# Substitutions in a minibinder against TIFAB

The target is TRAF-interacting protein with FHA domain-containing protein B (TIFAB).

Target sequence: MESTLTVLQVSLYHPTLGPVAFAKVPPQLQHDTSRLLVGRGQDTHIQLQLPQLSRHHLSLEPYLEKGSTLLAFCLKVLSRRSCVWVNGLPLRYLEQVPLSVVNRISFSGIQMVVRSEGGASLEAFVCYFRFSSSPLIHRPKAQETDEWENIVKKETSPASGEATHDLLGSPQGSSRTQTAVSSQALEEQQK

Starting binder sequence: LSFVYSLSQAGKRQFVIDKYRRFVRRNGYSEEFFQQIRAAVLASSDEKFNEFLPKFLYDDDDDQ

Computed backbone of the complex, before any changes:
Amino acid sequence: MESTLTVLQVSLYHPTLGPVAFAKVPPQLQHDTSRLLVGRGQDTHIQLQLPQLSRHHLSLEPYLEKGSTLLAFCLKVLSRRSCVWVNGLPLRYLEQVPLSVVNRISFSGIQMVVRSEGGASLEAFVCYFRFSSSPLIHRPKAQETDEWENIVKKETSPASGEATHDLLGSPQGSSRTQTAVSSQALEEQQK
Amino acid sequence: LSFVYSLSQAGKRQFVIDKYRRFVRRNGYSEEFFQQIRAAVLASSDEKFNEFLPKFLYDDDDDQ
């Protein structure tokens, strides 16, 4: 009986370079259950020719949970300096997270969405790659994130609704407003 | 790196293109690949390029 392969549908997007960023990525790749390496190195299975990537940037690692009949996957960060975001969770060197059915992954300006469809085979899986011309990971209200989000959270978070206790913001002992305003403005403008 | 943000849009794009040229040469990639990269950088909108630029400027300390 021939077992069906687990399918990973992998969509890739690069805002500036478009599909040229993924020129070495094949339309499909069948892989055994060893780890699948992603990076700029010529020895990776998914080679991304981008100078800001590590040679081995991350891996997708199949595993079998006890009692399961389907392959599961985790993502492990191999880059020493770069952060990889998985479903909003920032991961750094050697950190890993199990993947769900749909995974929104971003790293070094690349957006990667991985959708899994389980198969019965425990010996191999297959990736199908698609190259998007549009952003894959939508950040709602991104233009409001820094300044507006902080202000709204502080105003709503004081569960007490005691706008009255802005006593917490003790102004300190000097001429004071300009100092506070400067600090906040600087942070809000740039990282 | 912060000086890059003070460059004109054309200057910022040239900085990126120059780094890619060195990358292509260092890795022995084709001139055709480099020209495709250059064309994509030059053709991108300012909005898309400005989103990309901070991610491009991170140094990568390859462990190899």

All structures and outcomes described here are computed predictions, not laboratory measurements.

1. The substitutions K55L, Y58T and D63E are made in the starting design, and predicted affinity rises sharply. In helix 4 of the binder, Lys55 lies against target Ser108 and Gly109, whereas Leu55 meets target Gln52 and Ser108. Binder position 58 has no lasting contact in either form, and Glu63 only grazes target Arg55. The binder shifts, so that its Tyr20 hydrogen-bonds to the backbone of target Gln49 and its Phe52 reaches target Leu17. A nonpolar leucine may suit this uncharged patch better than lysine, although this variant cannot separate the three substitutions. All are carried forward.

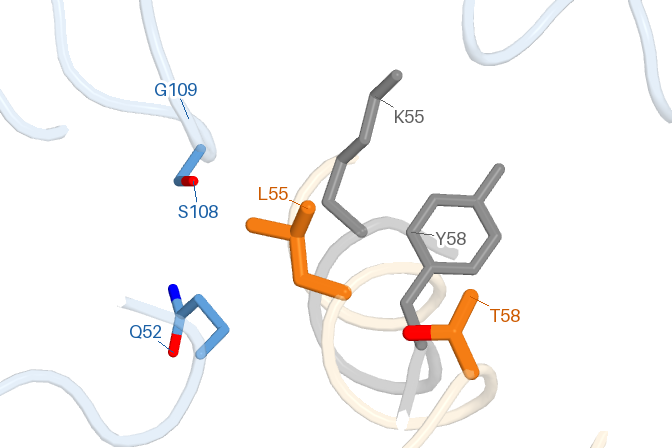
K55L and Y58T with target Gln52, Ser108 and Gly109, the old binder laid onto the new pose, with old side chains in gray, new ones in orange and target residues in blue. Only one of the repeated predictions is pictured each time, with dashes for its possible hydrogen bonds; the text goes by what most predictions agree on, which may be fewer bonds.

2. With F33T and T58E, predicted affinity falls far below that of the best design so far. Binder Phe33, in helix 3, rests against target Val20, Ala23 and Gln49, while binder Thr58 has no regular partner. The variant cannot be placed reliably on the target. Threonine is probably too small and polar to replace the ring, but the added charge may also matter. Neither substitution is kept.

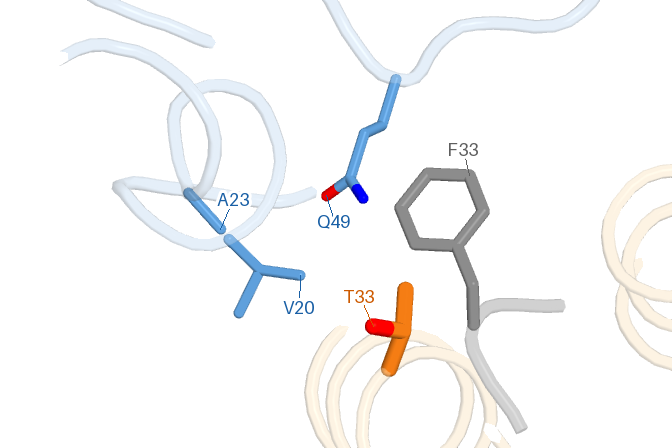
F33T with target Val20, Ala23 and Gln49.

3. R26K and D62G leave predicted affinity about the same. Neither arginine nor lysine at binder position 26, in helix 2, engages the target consistently. In the binder's tail, the salt bridge from Asp62 to target Arg81 gives way to a hydrogen bond from the Gly62 backbone to target Arg40. One polar contact may compensate for the other. Variant 1 remains the best design so far.

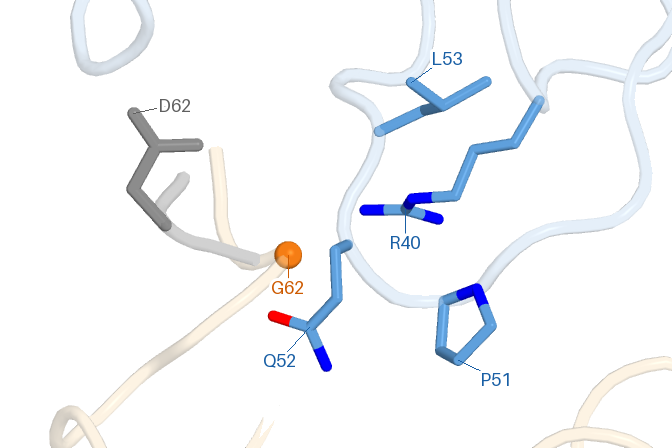
D62G with target Arg40, Pro51, Gln52 and Leu53, the old binder laid onto the new pose.

4. When F33L is combined with A40F, predicted affinity decreases greatly. Both positions lie in binder helix 3, where Phe33 covers target Val20, Ala23 and Gln49, and Ala40 sits against target Leu17. No dependable complex emerges. Leucine keeps the nonpolar character of phenylalanine but offers less surface, and a ring in place of the alanine methyl could crowd the interface. Either might be responsible, and both are dropped.

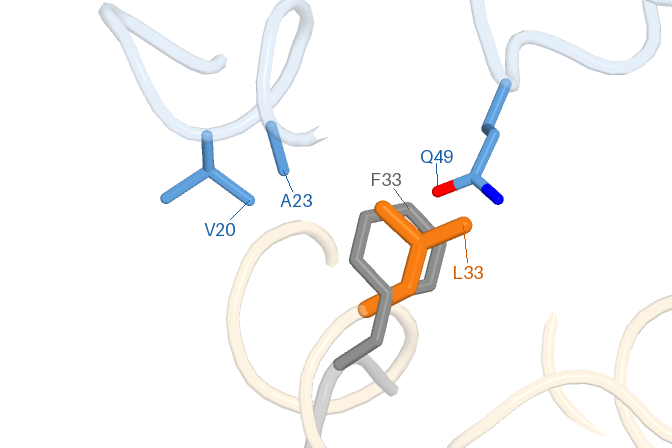
F33L with target Val20, Ala23 and Gln49, the variant laid onto the earlier pose.

5. This variant carries S44A and F56L, and predicted affinity is essentially unchanged. Ala44, in a binder loop, touches target Thr16 as the serine does. Binder Phe56 rests on target Pro51, but Leu56 only brushes target Thr16 and Gln52. The binder moves, its Phe52 gaining target Pro15 while its Tyr20 and Tyr29 lose their hydrogen bonds to the target. New packing may offset these losses. The pair is not adopted.

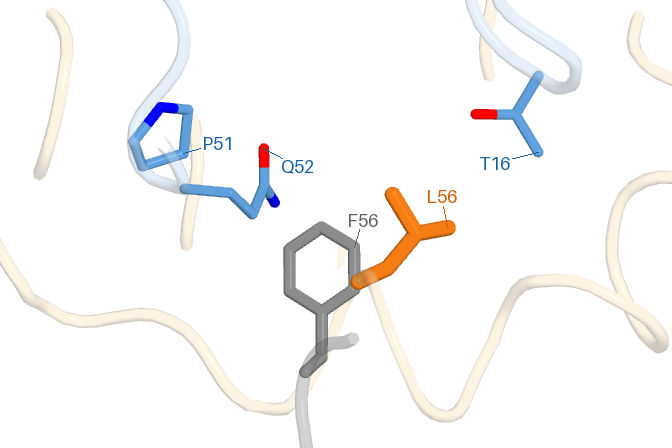
F56L with target Thr16, Pro51 and Gln52.

6. Y20T and E63Q bring a steep fall in predicted affinity. Tyr20, in binder helix 2, fits against target Leu17, Leu50 and Pro51 and hydrogen-bonds to the backbone of target Gln49. Binder Glu63 hardly reaches target Arg55. The variant has no convincing binding position. Losing the tyrosine is the likelier cause, since threonine has a hydroxyl but neither the reach nor the ring. Both substitutions are discarded.

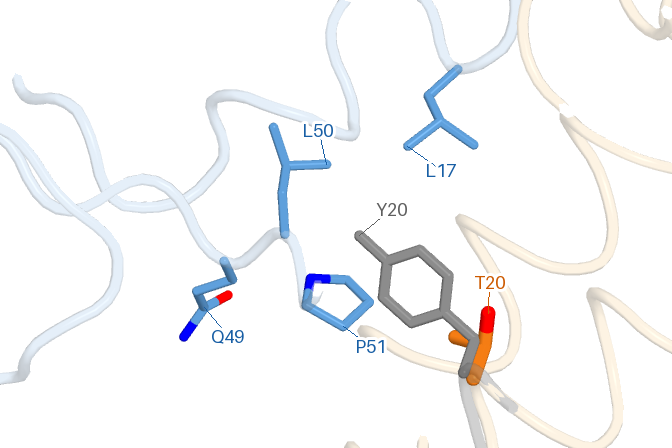
Y20T with target Leu17, Gln49, Leu50 and Pro51, the variant laid onto the earlier pose.

7. Y20G is paired with Y29H, and predicted affinity decreases sharply. Glycine removes the whole side chain at binder position 20. Tyr29, in the loop after binder helix 2, hydrogen-bonds to target Gln47 and leans on target Gln49, contacts that the shorter histidine may not reproduce. With no reliable complex to inspect, the share of each substitution is unknown. Neither is retained.

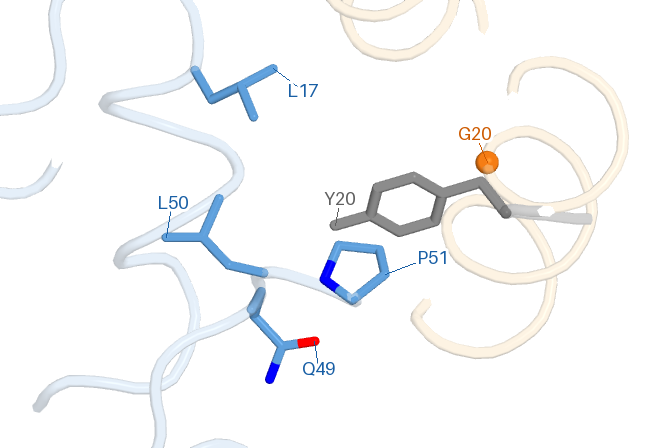
Y20G with target Leu17, Gln49, Leu50 and Pro51.

8. With Y20E alone, predicted affinity falls steeply. The binder again has no well-defined placement, and here the loss belongs to a single position. Glutamate would put a charge against nonpolar target Leu17, Leu50 and Pro51. Taken with the threonine and glycine variants, this suggests that the site needs a large ring able to pack and hydrogen-bond at once. The binder keeps Tyr20.

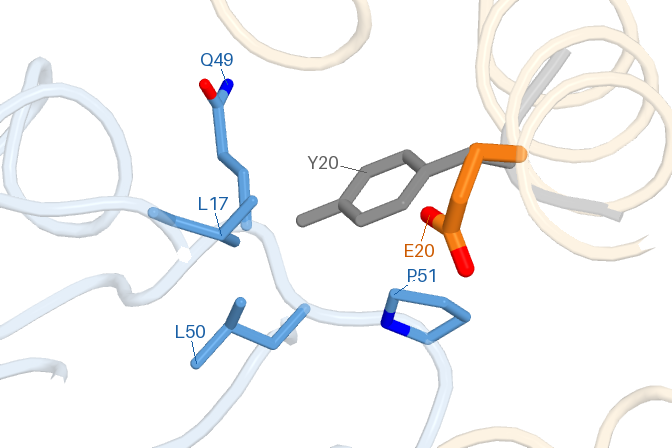
Y20E with target Leu17, Gln49, Leu50 and Pro51, the variant laid onto the earlier pose.

9. Q36R is made in binder helix 3, and predicted affinity decreases. Both glutamine and arginine lie against target Val20, although the binder changes position. The contacts do not explain the decrease. Binder Gln36 stays.

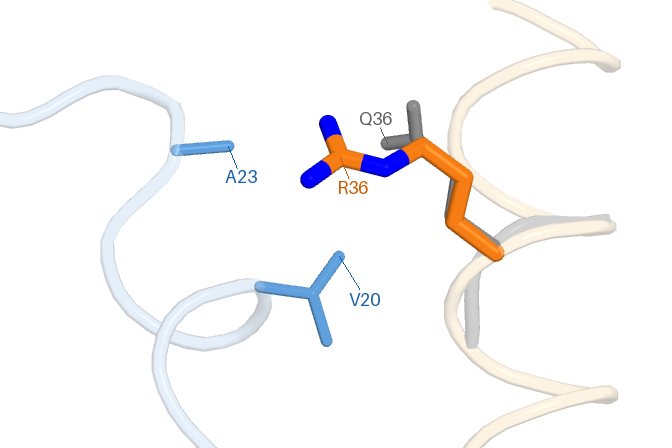
Q36R with target Val20 and Ala23.

10. On introducing A40F, P54R and L55S, predicted affinity falls by a wide margin. In the best design so far, binder Ala40 meets target Leu17, binder Leu55 meets target Gln52 and Ser108, and binder Pro54 has no lasting contact. The variant yields no trustworthy complex. A40F is shared with variant 4, which is consistent with crowding, but serine also removes nonpolar surface, and replacing proline could reshape helix 4. None is kept.

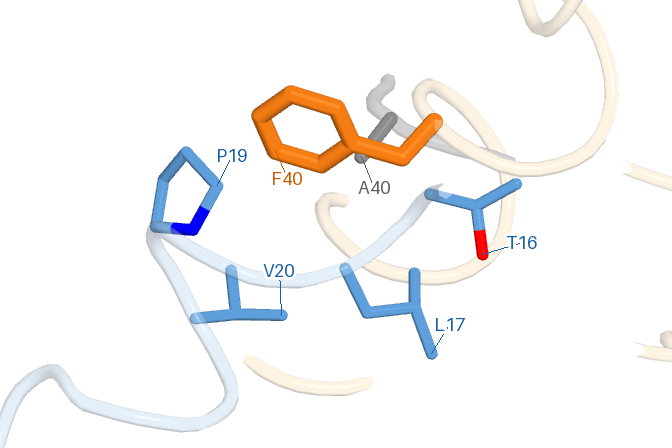
A40F with target Thr16, Leu17, Pro19 and Val20.

11. L55G and F56Q alter neighbours in binder helix 4, and predicted affinity decreases greatly. Binder Gly55 loses the leucine's contacts, and Gln56 only skims target Gln52 instead of covering target Pro51. As the binder shifts, its Phe23 leaves target Gln49 and Leu50, and its Tyr20 trades the backbone of target Gln49 for a hydrogen bond to target Gln52. New contacts, from binder Lys48 to target Ser133 and from binder Glu51 to target Pro15, apparently cannot replace the lost nonpolar packing. The variant is set aside.

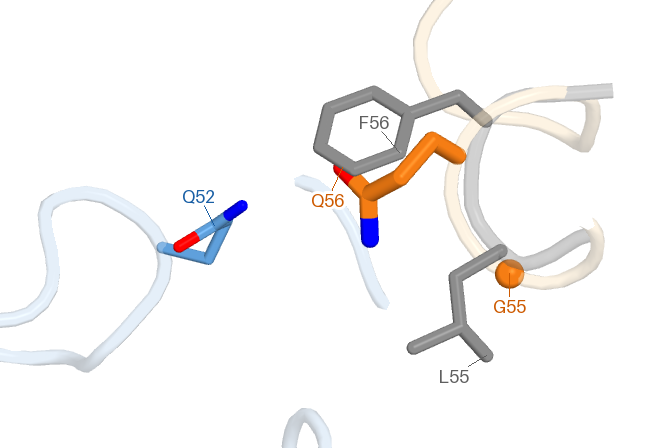
L55G and F56Q with target Gln52, the old binder laid onto the new pose.

12. With V41I and T58Y, predicted affinity increases. In binder helix 3, Val41 scarcely reaches target Leu17, whereas Ile41, one carbon larger, sits against it. Binder Tyr58 restores the starting residue and still has no consistent partner. The binder adjusts, and its Glu47 gains a salt bridge with target Lys141. Fuller nonpolar packing is a plausible cause, though an indirect effect of the tyrosine cannot be excluded. This becomes the best design so far.

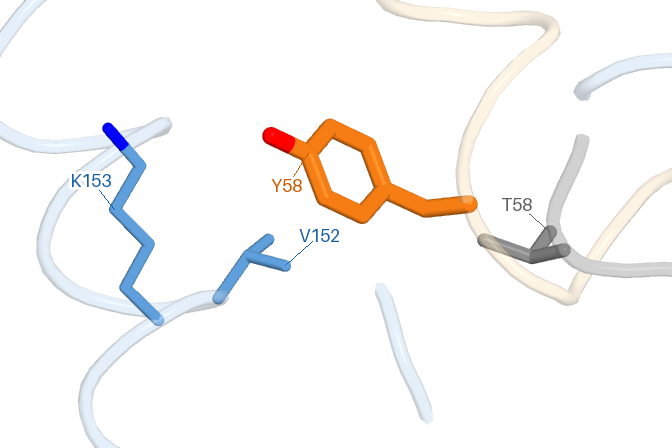
T58Y with target Val152 and Lys153.

13. L55K returns another position to its starting residue, and predicted affinity falls sharply. Binder Leu55 rests against target Gln52 and Ser108, but Lys55 only grazes target Gln52, Gly109 and Trp148. The binder moves, its Glu47 parting from target Lys141 and its Phe52 from target Leu17. This single substitution supports leucine as a source of the gain in variant 1, perhaps because it packs without the cost of shielding a charge from water. Leucine is retained.

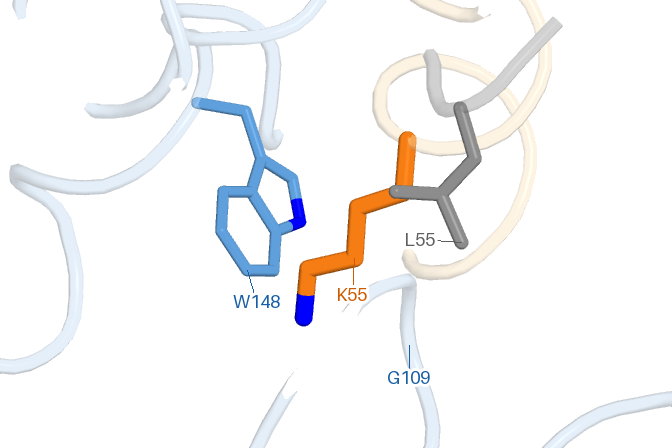
L55K with target Gly109 and Trp148, the old binder laid onto the new pose.

14. F33T, Q36E and S44L together produce a large decrease in predicted affinity. Binder Phe33 and Gln36 both normally touch target Val20, and binder Ser44 touches target Thr16. No credible bound arrangement is found. Loss of the ring, as in variant 2, is a likely contributor, but the new charge and the bulkier loop residue may add to it. All three are dropped.

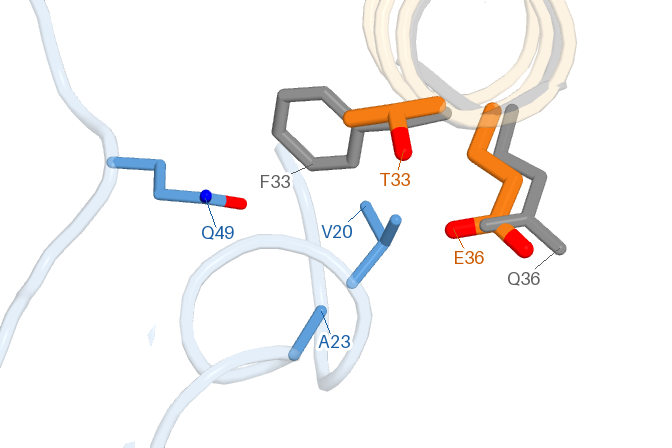
F33T and Q36E with target Val20, Ala23 and Gln49, the variant laid onto the earlier pose.

15. This variant combines Y29R, E47D and D60V, and predicted affinity falls steeply. In the shifted complex, binder Arg29 still touches target Gln49, but it lacks the tyrosine's hydrogen bond to target Gln47 and brings a positive charge close to target Lys24. The shorter binder Asp47 makes no salt bridge with target Lys141, and binder Val60 loses faint contacts with target Pro51, Gln52 and Arg81. Repulsion and lost polar contacts could both contribute. Variant 12 remains the best design so far.

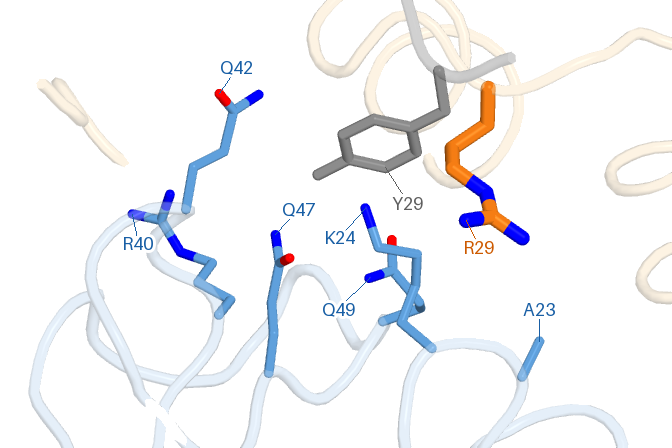
Y29R with target Ala23, Lys24, Arg40, Gln42, Gln47 and Gln49.

16. With F33D alone, predicted affinity decreases greatly. Binder Asp33 forms a salt bridge with target Lys24 and a hydrogen bond to target Gln49, but no longer covers target Val20 and Ala23. The binder shifts, separating its Ile37 from target Leu17 and its Glu47 from target Lys141, while its Phe23 gains target Arg40. The new polar contacts, which must compete with water, appear to be worth less than the ring's packing. The binder keeps Phe33.

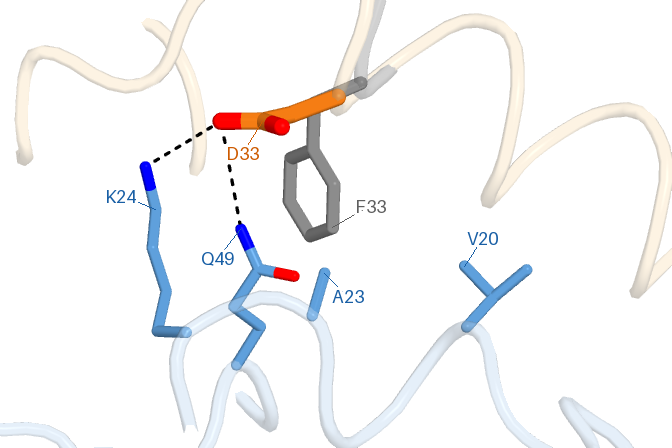
F33D with target Val20, Ala23, Lys24 and Gln49.

17. When Q36W and Q64Y are introduced, predicted affinity falls. Binder Trp36 keeps target Val20 and also reaches target Ala185 and Gln189. At the binder's C-terminus, Tyr64 brushes target Arg80 and Arg81, where glutamine has no stable contact. The binder is displaced, and its Glu47 loses the salt bridge with target Lys141, which may outweigh the added contacts. Neither substitution is carried forward.

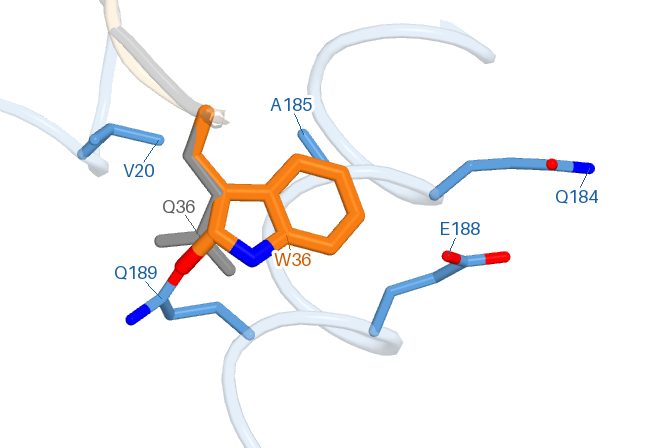
Q36W with target Val20, Gln184, Ala185, Glu188 and Gln189, the old binder laid onto the new pose.

18. D59G is made in binder helix 4, and predicted affinity rises. Binder Asp59 has no regular partner, and Gly59 only just touches target Gln52, which binder Leu55 now leaves. These small changes do not account for the rise. Glycine might let the end of the helix adjust, or ease repulsion within a run of acidic residues. The substitution is kept.

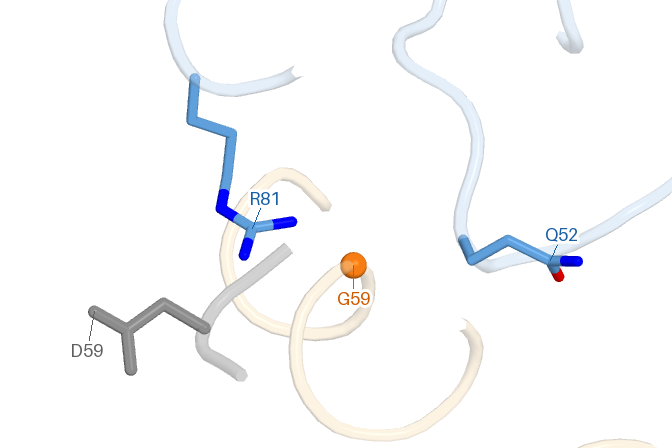
D59G with target Gln52 and Arg81, the old binder laid onto the new pose.

The best design overall is variant 18, which differs from the start by V41I, K55L, D59G and D63E. Its predicted affinity is far higher than that of the starting design, and its interface is modelled with confidence.

Final binder sequence: LSFVYSLSQAGKRQFVIDKYRRFVRRNGYSEEFFQQIRAAILASSDEKFNEFLPLFLYGDDDEQ

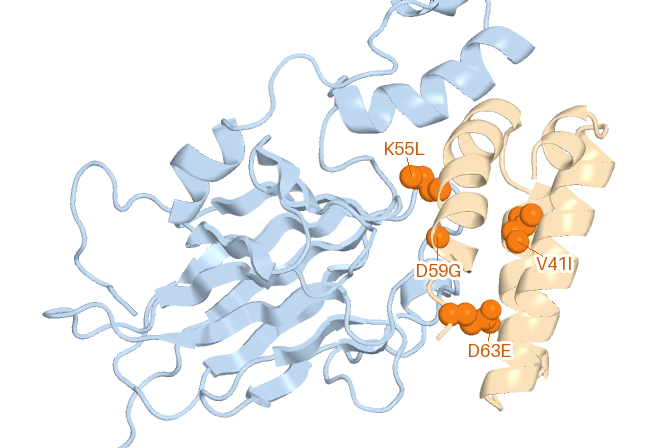
The whole final complex, with the target in pale blue, the binder in pale orange and the side chains that differ from the start as orange spheres.

The predictions favor an aromatic and nonpolar face spanning target His14 to Ala23 and Gln47 to Pro51. Binder Tyr20 should lie on target Pro51 and hydrogen-bond to the backbone of target Gln49, while binder Phe33 covers target Val20, Ala23 and Gln49. Binder position 55 favors leucine over lysine, and in the final complex this leucine rests on target Trp148. Single substitutions support all three choices.

The evidence for the surrounding positions comes mainly from contacts and combined substitutions. Binder Phe23 and Phe56 add rings around target Pro51, and binder Tyr29 supplies a hydrogen bond to target Gln47. Target Leu17 is surrounded by the binder's aliphatic Ile37 and Ile41, small Ala40 and aromatic Phe52, while binder Lys48 engages target Pro15 and Thr16. Glutamine fares best among the residues tried at binder position 36, and glycine is preferred to aspartate at 59.

The predictions disfavor small or charged replacements for binder Tyr20 and Phe33, and lysine at position 55, even when a replacement offers a new salt bridge, as Asp33 does. Less certainly, they disfavor bulk at binder positions 36 and 40, small or polar residues at 55 and 56, and a positive charge at 29 beside target Lys24.